# Mutating a minibinder against a Saprospira grandis lipoprotein

The target is a putative lipoprotein from Saprospira grandis, or possibly one domain of it.

Target sequence: MEFVNLQPLQTNYKVKEGQELRYSFTQHSSVGNTGEFEIVDPCIIEFKEKIVDYKLKIDESAGEIRPTGGDEARATFIFVAKKKGKTKLKIKQLFRGAVIEEYVMKVVVE

Starting minibinder: QRPLPETEEEFKELFEEFIREIREEIPFLGPNDPHYRFREFFARVYGRGMTPEELDIYSYWFFDAYKEYKRNQ

Co-folded model of the target and the binder:
Amino acid sequence: MEFVNLQPLQTNYKVKEGQELRYSFTQHSSVGNTGEFEIVDPCIIEFKEKIVDYKLKIDESAGEIRPTGGDEARATFIFVAKKKGKTKLKIKQLFRGAVIEEYVMKVVVE
Amino acid sequence: QRPLPETEEEFKELFEEFIREIREEIPFLGPNDPHYRFREFFARVYGRGMTPEELDIYSYWFFDAYKEYKRNQ
């Protein structure tokens, strides 16, 4: 399964039509750690879905998987390159609803 | 028993210790990861997690210090 992982320090991407782009981050809603996105041209890049993987702990002494308390999670935004062109994708880091930082990526779909 | 930071200047000392530990990892950290890692660091240093009041104060001091750190890189 091929997809492109987006990272905060890499600001330029070339992808092919049909490729997925994924951006993962820590989410802990009860603490206020959340994320949002903005796609400048949604005809070129389309938001597909958000996956939230809540942390699980394995109890090695008992050989069981134990869910952690609370809502700590690894969140992933999934986008699809729909059309050839250039656009920007913005990922916003929020704390308690306020934008703390914005990560801007230039994406070229070829 | 290490005293808690009572001022933003005292907090910056703790912040600098944290940064020295994770500096080489920072390029690989995503959104919210530095704050999460700082909370883990705090728990290691003080033997417990932050109280809600500490989270309120130290999170904003952390975000300010982290922005300044990145601006100066």
């Amino acid at each position: 399964m091929e997809f492109v992982n987006l990272q905060p320090l890499q600001t330029n991407y070339k992808v092919k039509e049909g490729q997925e782009l994924r951006y993962s981050f820590t989410q802990h809603s009860s603490v206020g750690n959340t994320g949002e996105f903005e796609i400048v041209d949604p005809c070129i890049i389309e938001f597909k879905e958000k996956i939230v993987d809540y942390k699980l702990k394995i109890d090695e002494s008992a050989g069981e998987i134990r869910p952690t308390g609370g809502d700590e999670a690894r969140a992933t935004f999934i986008f699809v390159a729909k059309k050839k062109g250039k656009t920007k994708l913005k990922i916003k880091q929020l704390f308690r609803g306020a934008v703390i930082e914005e990560y801007v990526m230039k994406v070229v779909v070829e | 028993q290490r005293p808690l930071p009572e001022t933003e200047e005292e907090f910056k000392e703790l912040f600098e210790e944290f940064i020295r530990e994770i500096r080489e990892e920072i390029p690989f950290l995503g959104p919210n990861d530095p704050h999460y890692r700082f909370r883990e660091f705090f728990a290691r240093v003080y033997g417990r997690g932050m109280t809600p009041e500490e989270l309120d104060i130290y999170s904003y001091w952390f975000f300010d210090a982290y922005k300044e750190y990145k601006r100066n890189q």

All structures and changes in binding here were predicted, not measured.

## P31E + H35Q + S59V

The first variant changed P31 and H35 in the binder's second helix and S59 in its third. The starting design could not be placed reliably on the target, so their contacts were unknown.

The predicted outcome was a loss of affinity. The variant's placement was also uncertain, leaving no structural explanation. The starting design remained the current lead.

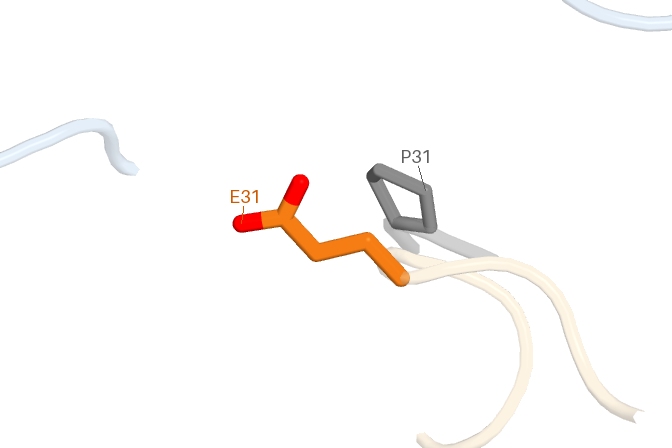
P31E, with the old binder overlaid on the new pose, the old side chain gray and the new one orange; target residues, blue in these close-ups, are too distant to appear. Dashes in these pictures mark polar contacts in a single prediction; the text follows the consensus of the predictions, so the two can differ.

## Y36A

This mutation cut a second-helix tyrosine, its contacts likewise unknown, down to alanine.

Modelled affinity fell below the current lead's. Losing the ring may have removed useful packing surface, but there was no dependable pose to check.

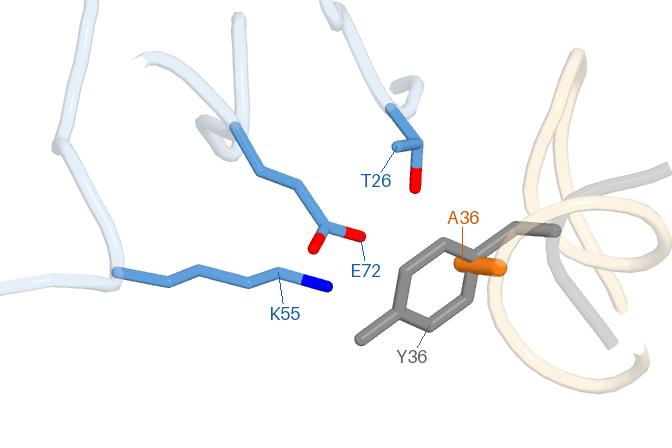
Y36A with target residues T26, K55 and E72.

## E16L + P31V + R39Q

This variant changed E16 in the first helix and P31 and R39 in the second, none with established target partners.

The binder's hold was predicted to loosen. Its position remained unresolved, and the loss could not be assigned to any one mutation.

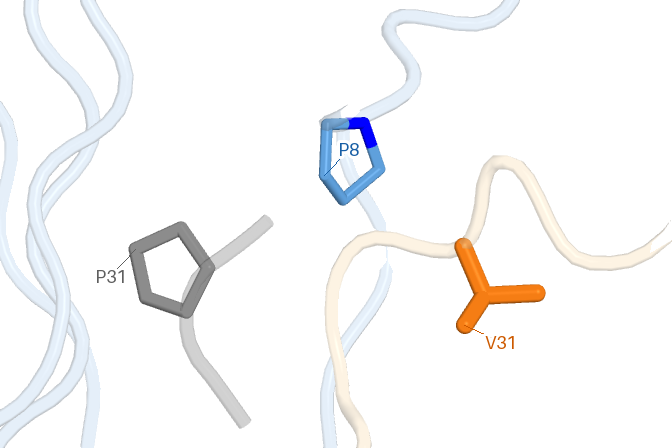
P31V near target P8, with the old binder overlaid on the new pose.

## E10D

Binder E10, in the first helix and with no known contacts, was shortened by a methylene while keeping its charge.

The model rated this an improvement, and E10D was carried forward. The complex now had a credible pose, although D10 made no lasting contact with the target. Any benefit was presumably indirect.

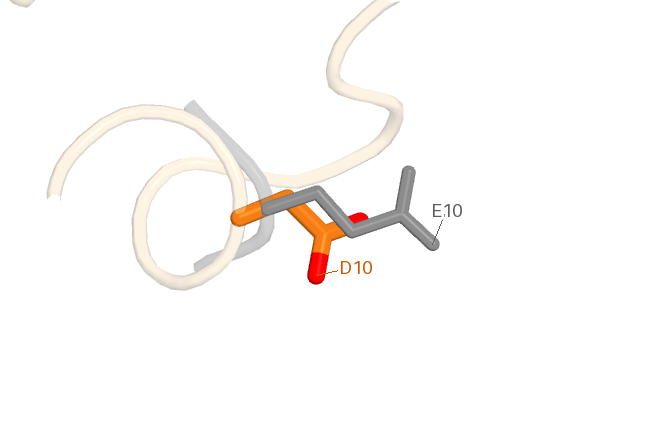
E10D, with no target residue near enough to draw.

## N32F

Binder N32, in the second helix, hydrogen-bonded to the backbone of target T26 and T34 and rested against T26 and N33. The mutation replaced its amide with an aromatic ring.

The outcome was a large predicted loss, and the pose became unreliable. Phenylalanine's side chain cannot make those hydrogen bonds, and with these neighbors it apparently could not compensate.

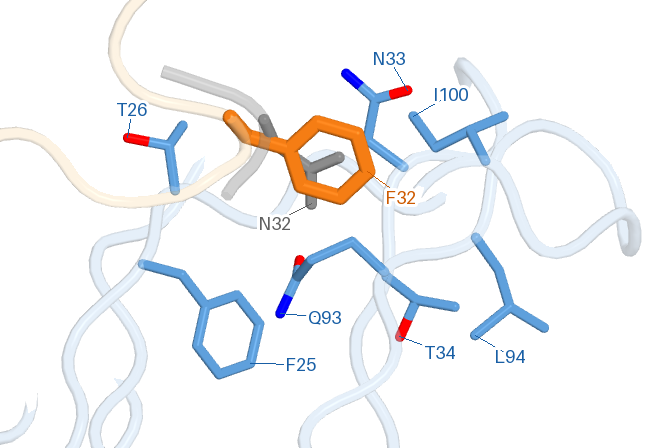
N32F among target residues including T26, N33, T34 and Q93.

## P31V + R39E + G49E

Binder P31 lay against target Y23, F25, Q93 and Y103, with a backbone hydrogen bond to T26. Binder R39 hydrogen-bonded to target H28 and N33 and touched target V31. G49, in a binder loop, had no regular partner.

The combination appeared unfavorable to predicted binding and left the pose in doubt. Charge reversal at 39 was a plausible cause, but it was not tested alone.

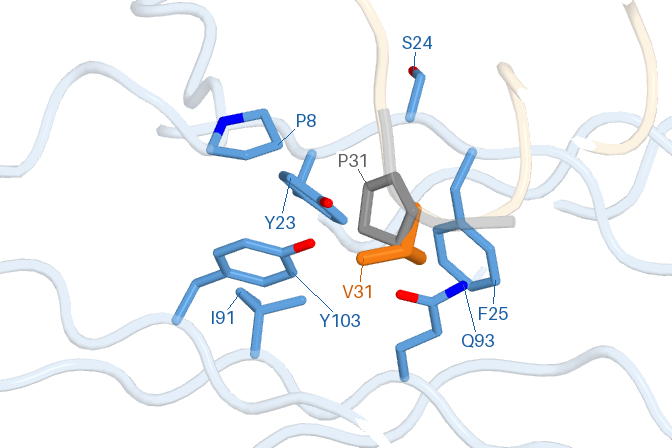
P31V with target residues including Y23, F25, Q93 and Y103.

## K70R

Binder K70, in the third helix, formed a salt bridge with target E101. Arginine offered the same charge on a broader group.

The prediction was weaker affinity, with no trustworthy pose. Charge alone evidently did not suffice, and lysine's size may have suited the site better.

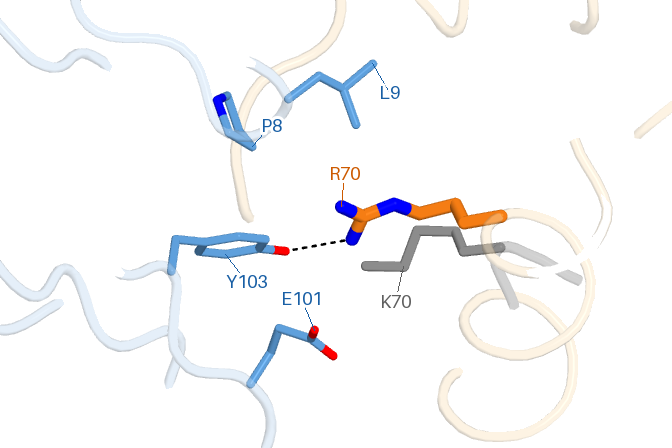
K70R with target residues P8, L9, E101 and Y103.

## E16F

Binder E16, which had no persistent contact with the target, became phenylalanine.

Computed affinity dropped relative to the current lead, and the placement became uncertain. Interface contacts did not explain this.

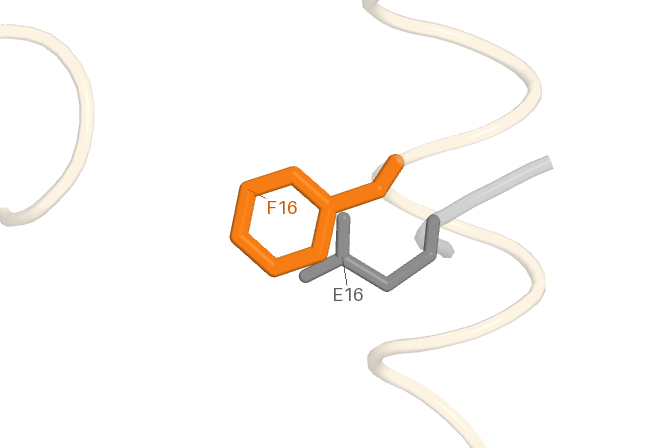
E16F, with no target residue within drawing range.

## S59E

The small binder residue S59 sat against target F95. This mutation made it longer and negatively charged.

The binder's grip was expected to weaken sharply, and no convincing pose emerged. A carboxylate pressed against a nonpolar ring would be poorly solvated, a likely reason for the loss.

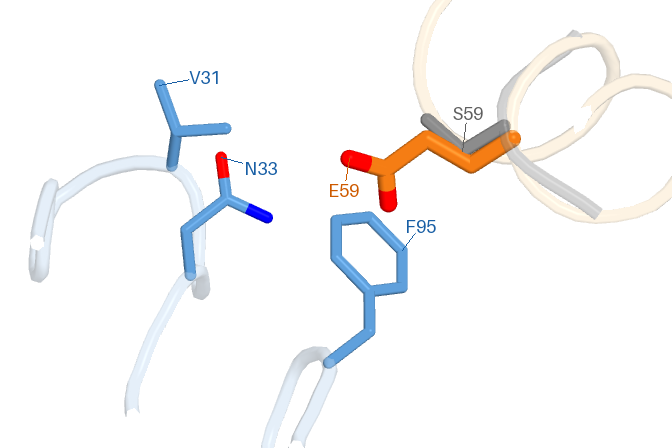
S59E with target V31, N33 and F95, the variant overlaid on the earlier design's pose.

## H35F

Binder H35 hydrogen-bonded to target N33 and leaned on F95. Phenylalanine kept a ring but removed its polar atoms.

In the model this was a major regression, without a dependable pose. The hydrogen bond to N33 probably mattered more than extra hydrophobicity.

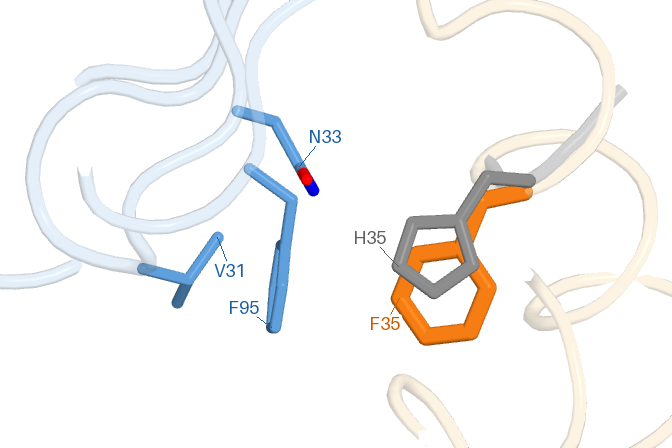
H35F with target residues V31, N33 and F95.

## P31V + N32F + P34I

This variant rebuilt the start of the second helix. Binder P31 had covered target Y23, F25, Q93 and Y103, N32 had bonded to the target backbone at T26 and T34, and P34 had no steady partner.

Predicted engagement improved greatly, and all three mutations entered the current lead.

The binder shifted on the target. Its V31 now nestled against target Q93, I100 and E101, with a backbone hydrogen bond to Y103. Its F32 lay across target N33, T34, Q93, L94 and I100, while I34 made no consistent contact.

Elsewhere, binder R39 traded its hydrogen bond to target N33 for a salt bridge with E72, binder F63 reached N33, and binder Y66 hydrogen-bonded to E101. Binder H35 lost its packing on target F95, and binder Y36 its hydrogen bond to E72.

N32F alone had done badly, and P31V had appeared in two losing combinations. Removing both prolines may have freed the backbone to seat the new ring, but the credit belonged to the set.

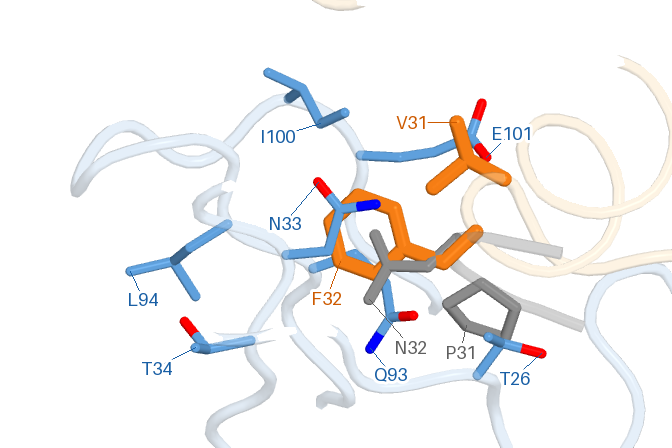
N32F and P31V with target residues including N33, T34, Q93, I100 and E101.

## K67Q

Binder K67, in the third helix, only grazed target I100. Glutamine removed its charge.

The mutation seemed inconsequential for predicted binding and was not kept. Q67 settled against I100, while binder Y66 lost its packing on target E101, perhaps an even trade.

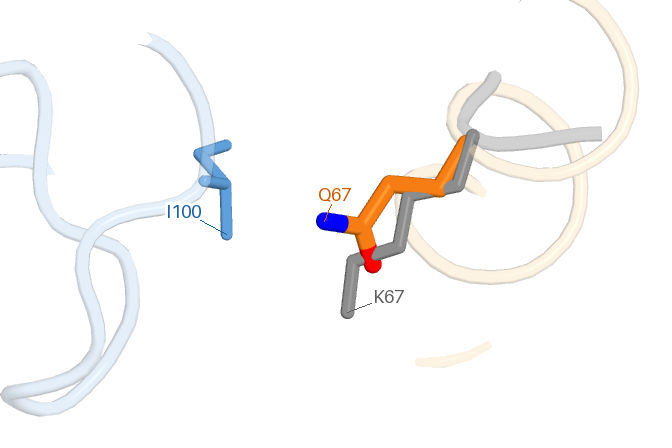
K67Q beside target I100.

## Y36F

Binder Y36 rested on target T26 and E72. Phenylalanine removed only its hydroxyl.

The prediction showed essentially no change in affinity, so tyrosine stayed. F36 kept the same partners, suggesting that the ring did the work in this pose, consistent with the earlier loss from alanine.

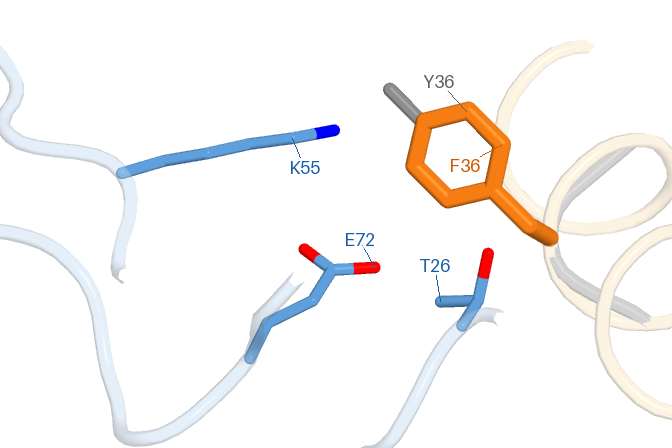
Y36F with target residues T26, K55 and E72.

## R39K

Binder R39 hydrogen-bonded to target H28 and formed a salt bridge with E72. Lysine offered the same charge with a smaller tip.

Modelled affinity rose, and R39K joined the current lead. K39 preserved both interactions, and binder Y36 gained contact with target K55. The slimmer side chain may have let that neighboring ring settle closer.

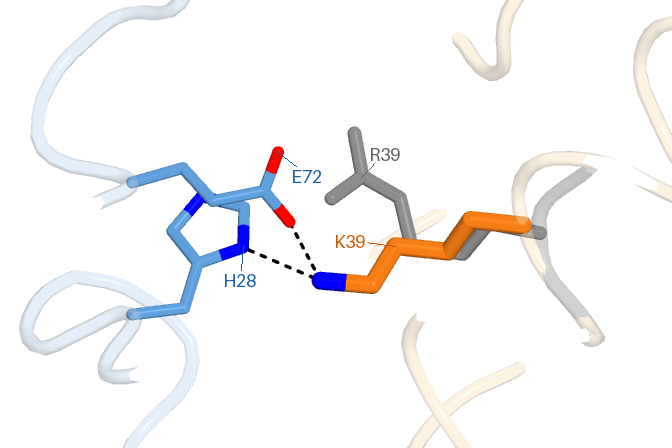
R39K with target residues H28 and E72.

## F28L

Binder F28, in the first helix, brushed target P8 in a loop. It was swapped for the smaller leucine.

The binder's hold was predicted to stay about the same, and the mutation was dropped. L28 only skimmed target P8 and L9, so neither side chain seemed to contribute much.

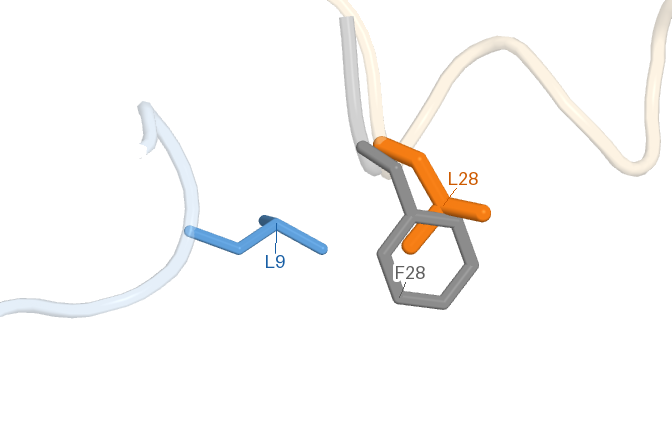
F28L near target L9.

## V31E

Binder V31 fitted against target Q93, I100 and E101, with a backbone hydrogen bond to Y103. Glutamate introduced a negative charge.

The computed result was a steep decline from the current lead. E31 kept the backbone bond and the I100 contact but sat close to the like-charged target E101. Binder Y66 also lost its hydrogen bond and packing with E101. Repulsion likely disturbed this patch.

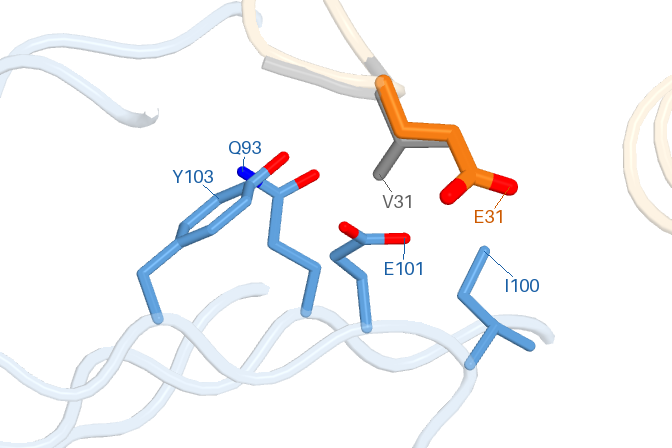
V31E with target residues Q93, I100, E101 and Y103.

## K67I

In the current lead, binder K67 lay against target I100. Isoleucine made it branched and nonpolar.

Predicted engagement was effectively unchanged, and lysine stayed. I67 made only glancing contact with I100. As with glutamine, the position seemed tolerant.

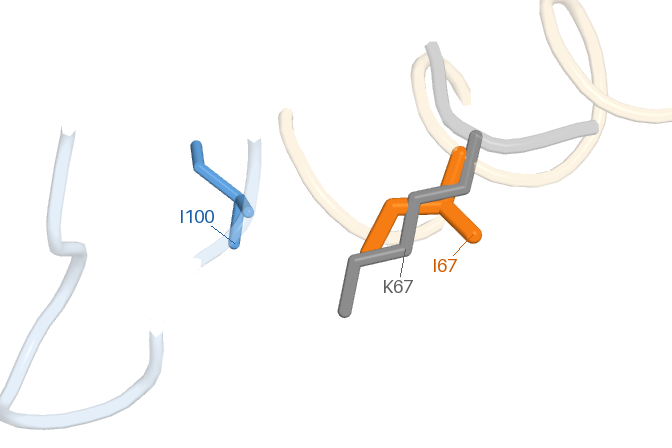
K67I beside target I100.

## K39E + D56E + F63Y

Binder K39 engaged target H28 and E72. In the third helix, D56 held target R96 through a salt bridge and a backbone hydrogen bond, while F63 covered target N33, F95 and I100.

Together these mutations looked strongly unfavorable to predicted binding. E39 still bonded to target H28 but faced the like charge of E72. E56 merely rested against R96, without the salt bridge or hydrogen bond. Y63 kept its packing and added a hydrogen bond to N33, while binder F32 exchanged target I100 for F25. The lost salt bridges were the likeliest cause, though no mutation was isolated.

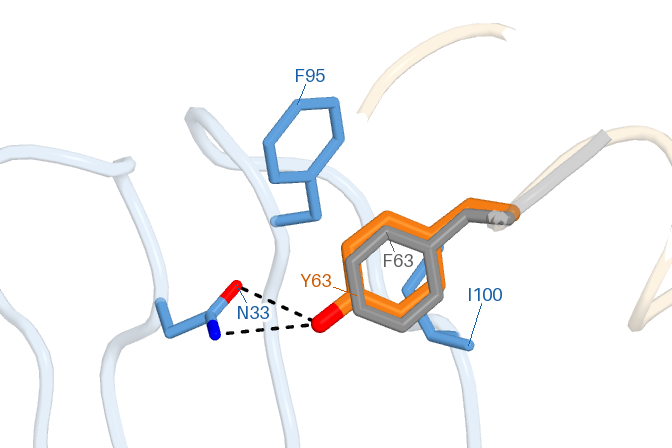
F63Y with target residues N33, F95 and I100.

## V31Y

Binder V31, lodged against target Q93, I100 and E101, was enlarged to tyrosine.

The prediction was a large loss of affinity. Y31 had backbone hydrogen bonds with target Q93, E101 and Y103 and still touched I100 and E101. However, binder F32 left target I100, gaining contacts with F25, G35 and Q93, and binder F63 lost target N33. The bulky ring probably displaced its neighbors at a cost the new bonds could not repay.

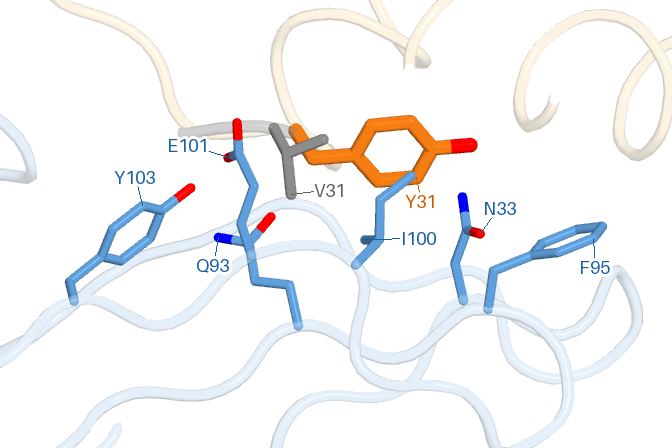
V31Y with target residues including N33, Q93, I100, E101 and Y103.

## The final design

The best design carried E10D + P31V + N32F + P34I + R39K. It had a confidently modelled interface and was predicted to bind far better than the start.

Final sequence: QRPLPETEEDFKELFEEFIREIREEIPFLGVFDIHYRFKEFFARVYGRGMTPEELDIYSYWFFDAYKEYKRNQ

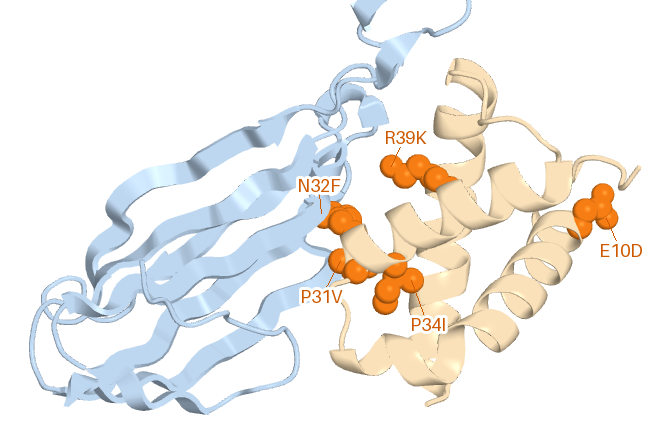
The final complex, with the target pale blue, the binder pale orange and side chains that differ from the start as orange spheres.

## What this target wants

The predictions favor a binder whose second and third helices cover the target's strands around N33, Q93, F95 and I100. That means compact, uncharged valine at binder position 31 and phenylalanine at 32 and 63. The ring at 32 was favored only when both flanking prolines, at 31 and 34, were also replaced. Binder position 36 suits either tyrosine or phenylalanine, and small serine at 59 fits against target F95.

Around that packing, the models favor matched polar partners: binder H35 with target N33, K39 with H28 and E72, D56 with R96, and Y66 and K70 with E101. Lysine beat arginine at both 39 and 70. Binder D33 also engages target T26 and R74, and binder L55 touches target H28 and V31, though neither was varied. Binder positions 28 and 67 appear forgiving, while aspartate at 10 helped for reasons the contacts do not reveal.

The predictions argue against acidic side chains facing target E101, F95 and probably E72. They also disfavor a bulky ring at binder position 31, stripping the ring from 36, and replacing the polar histidine at 35 with phenylalanine.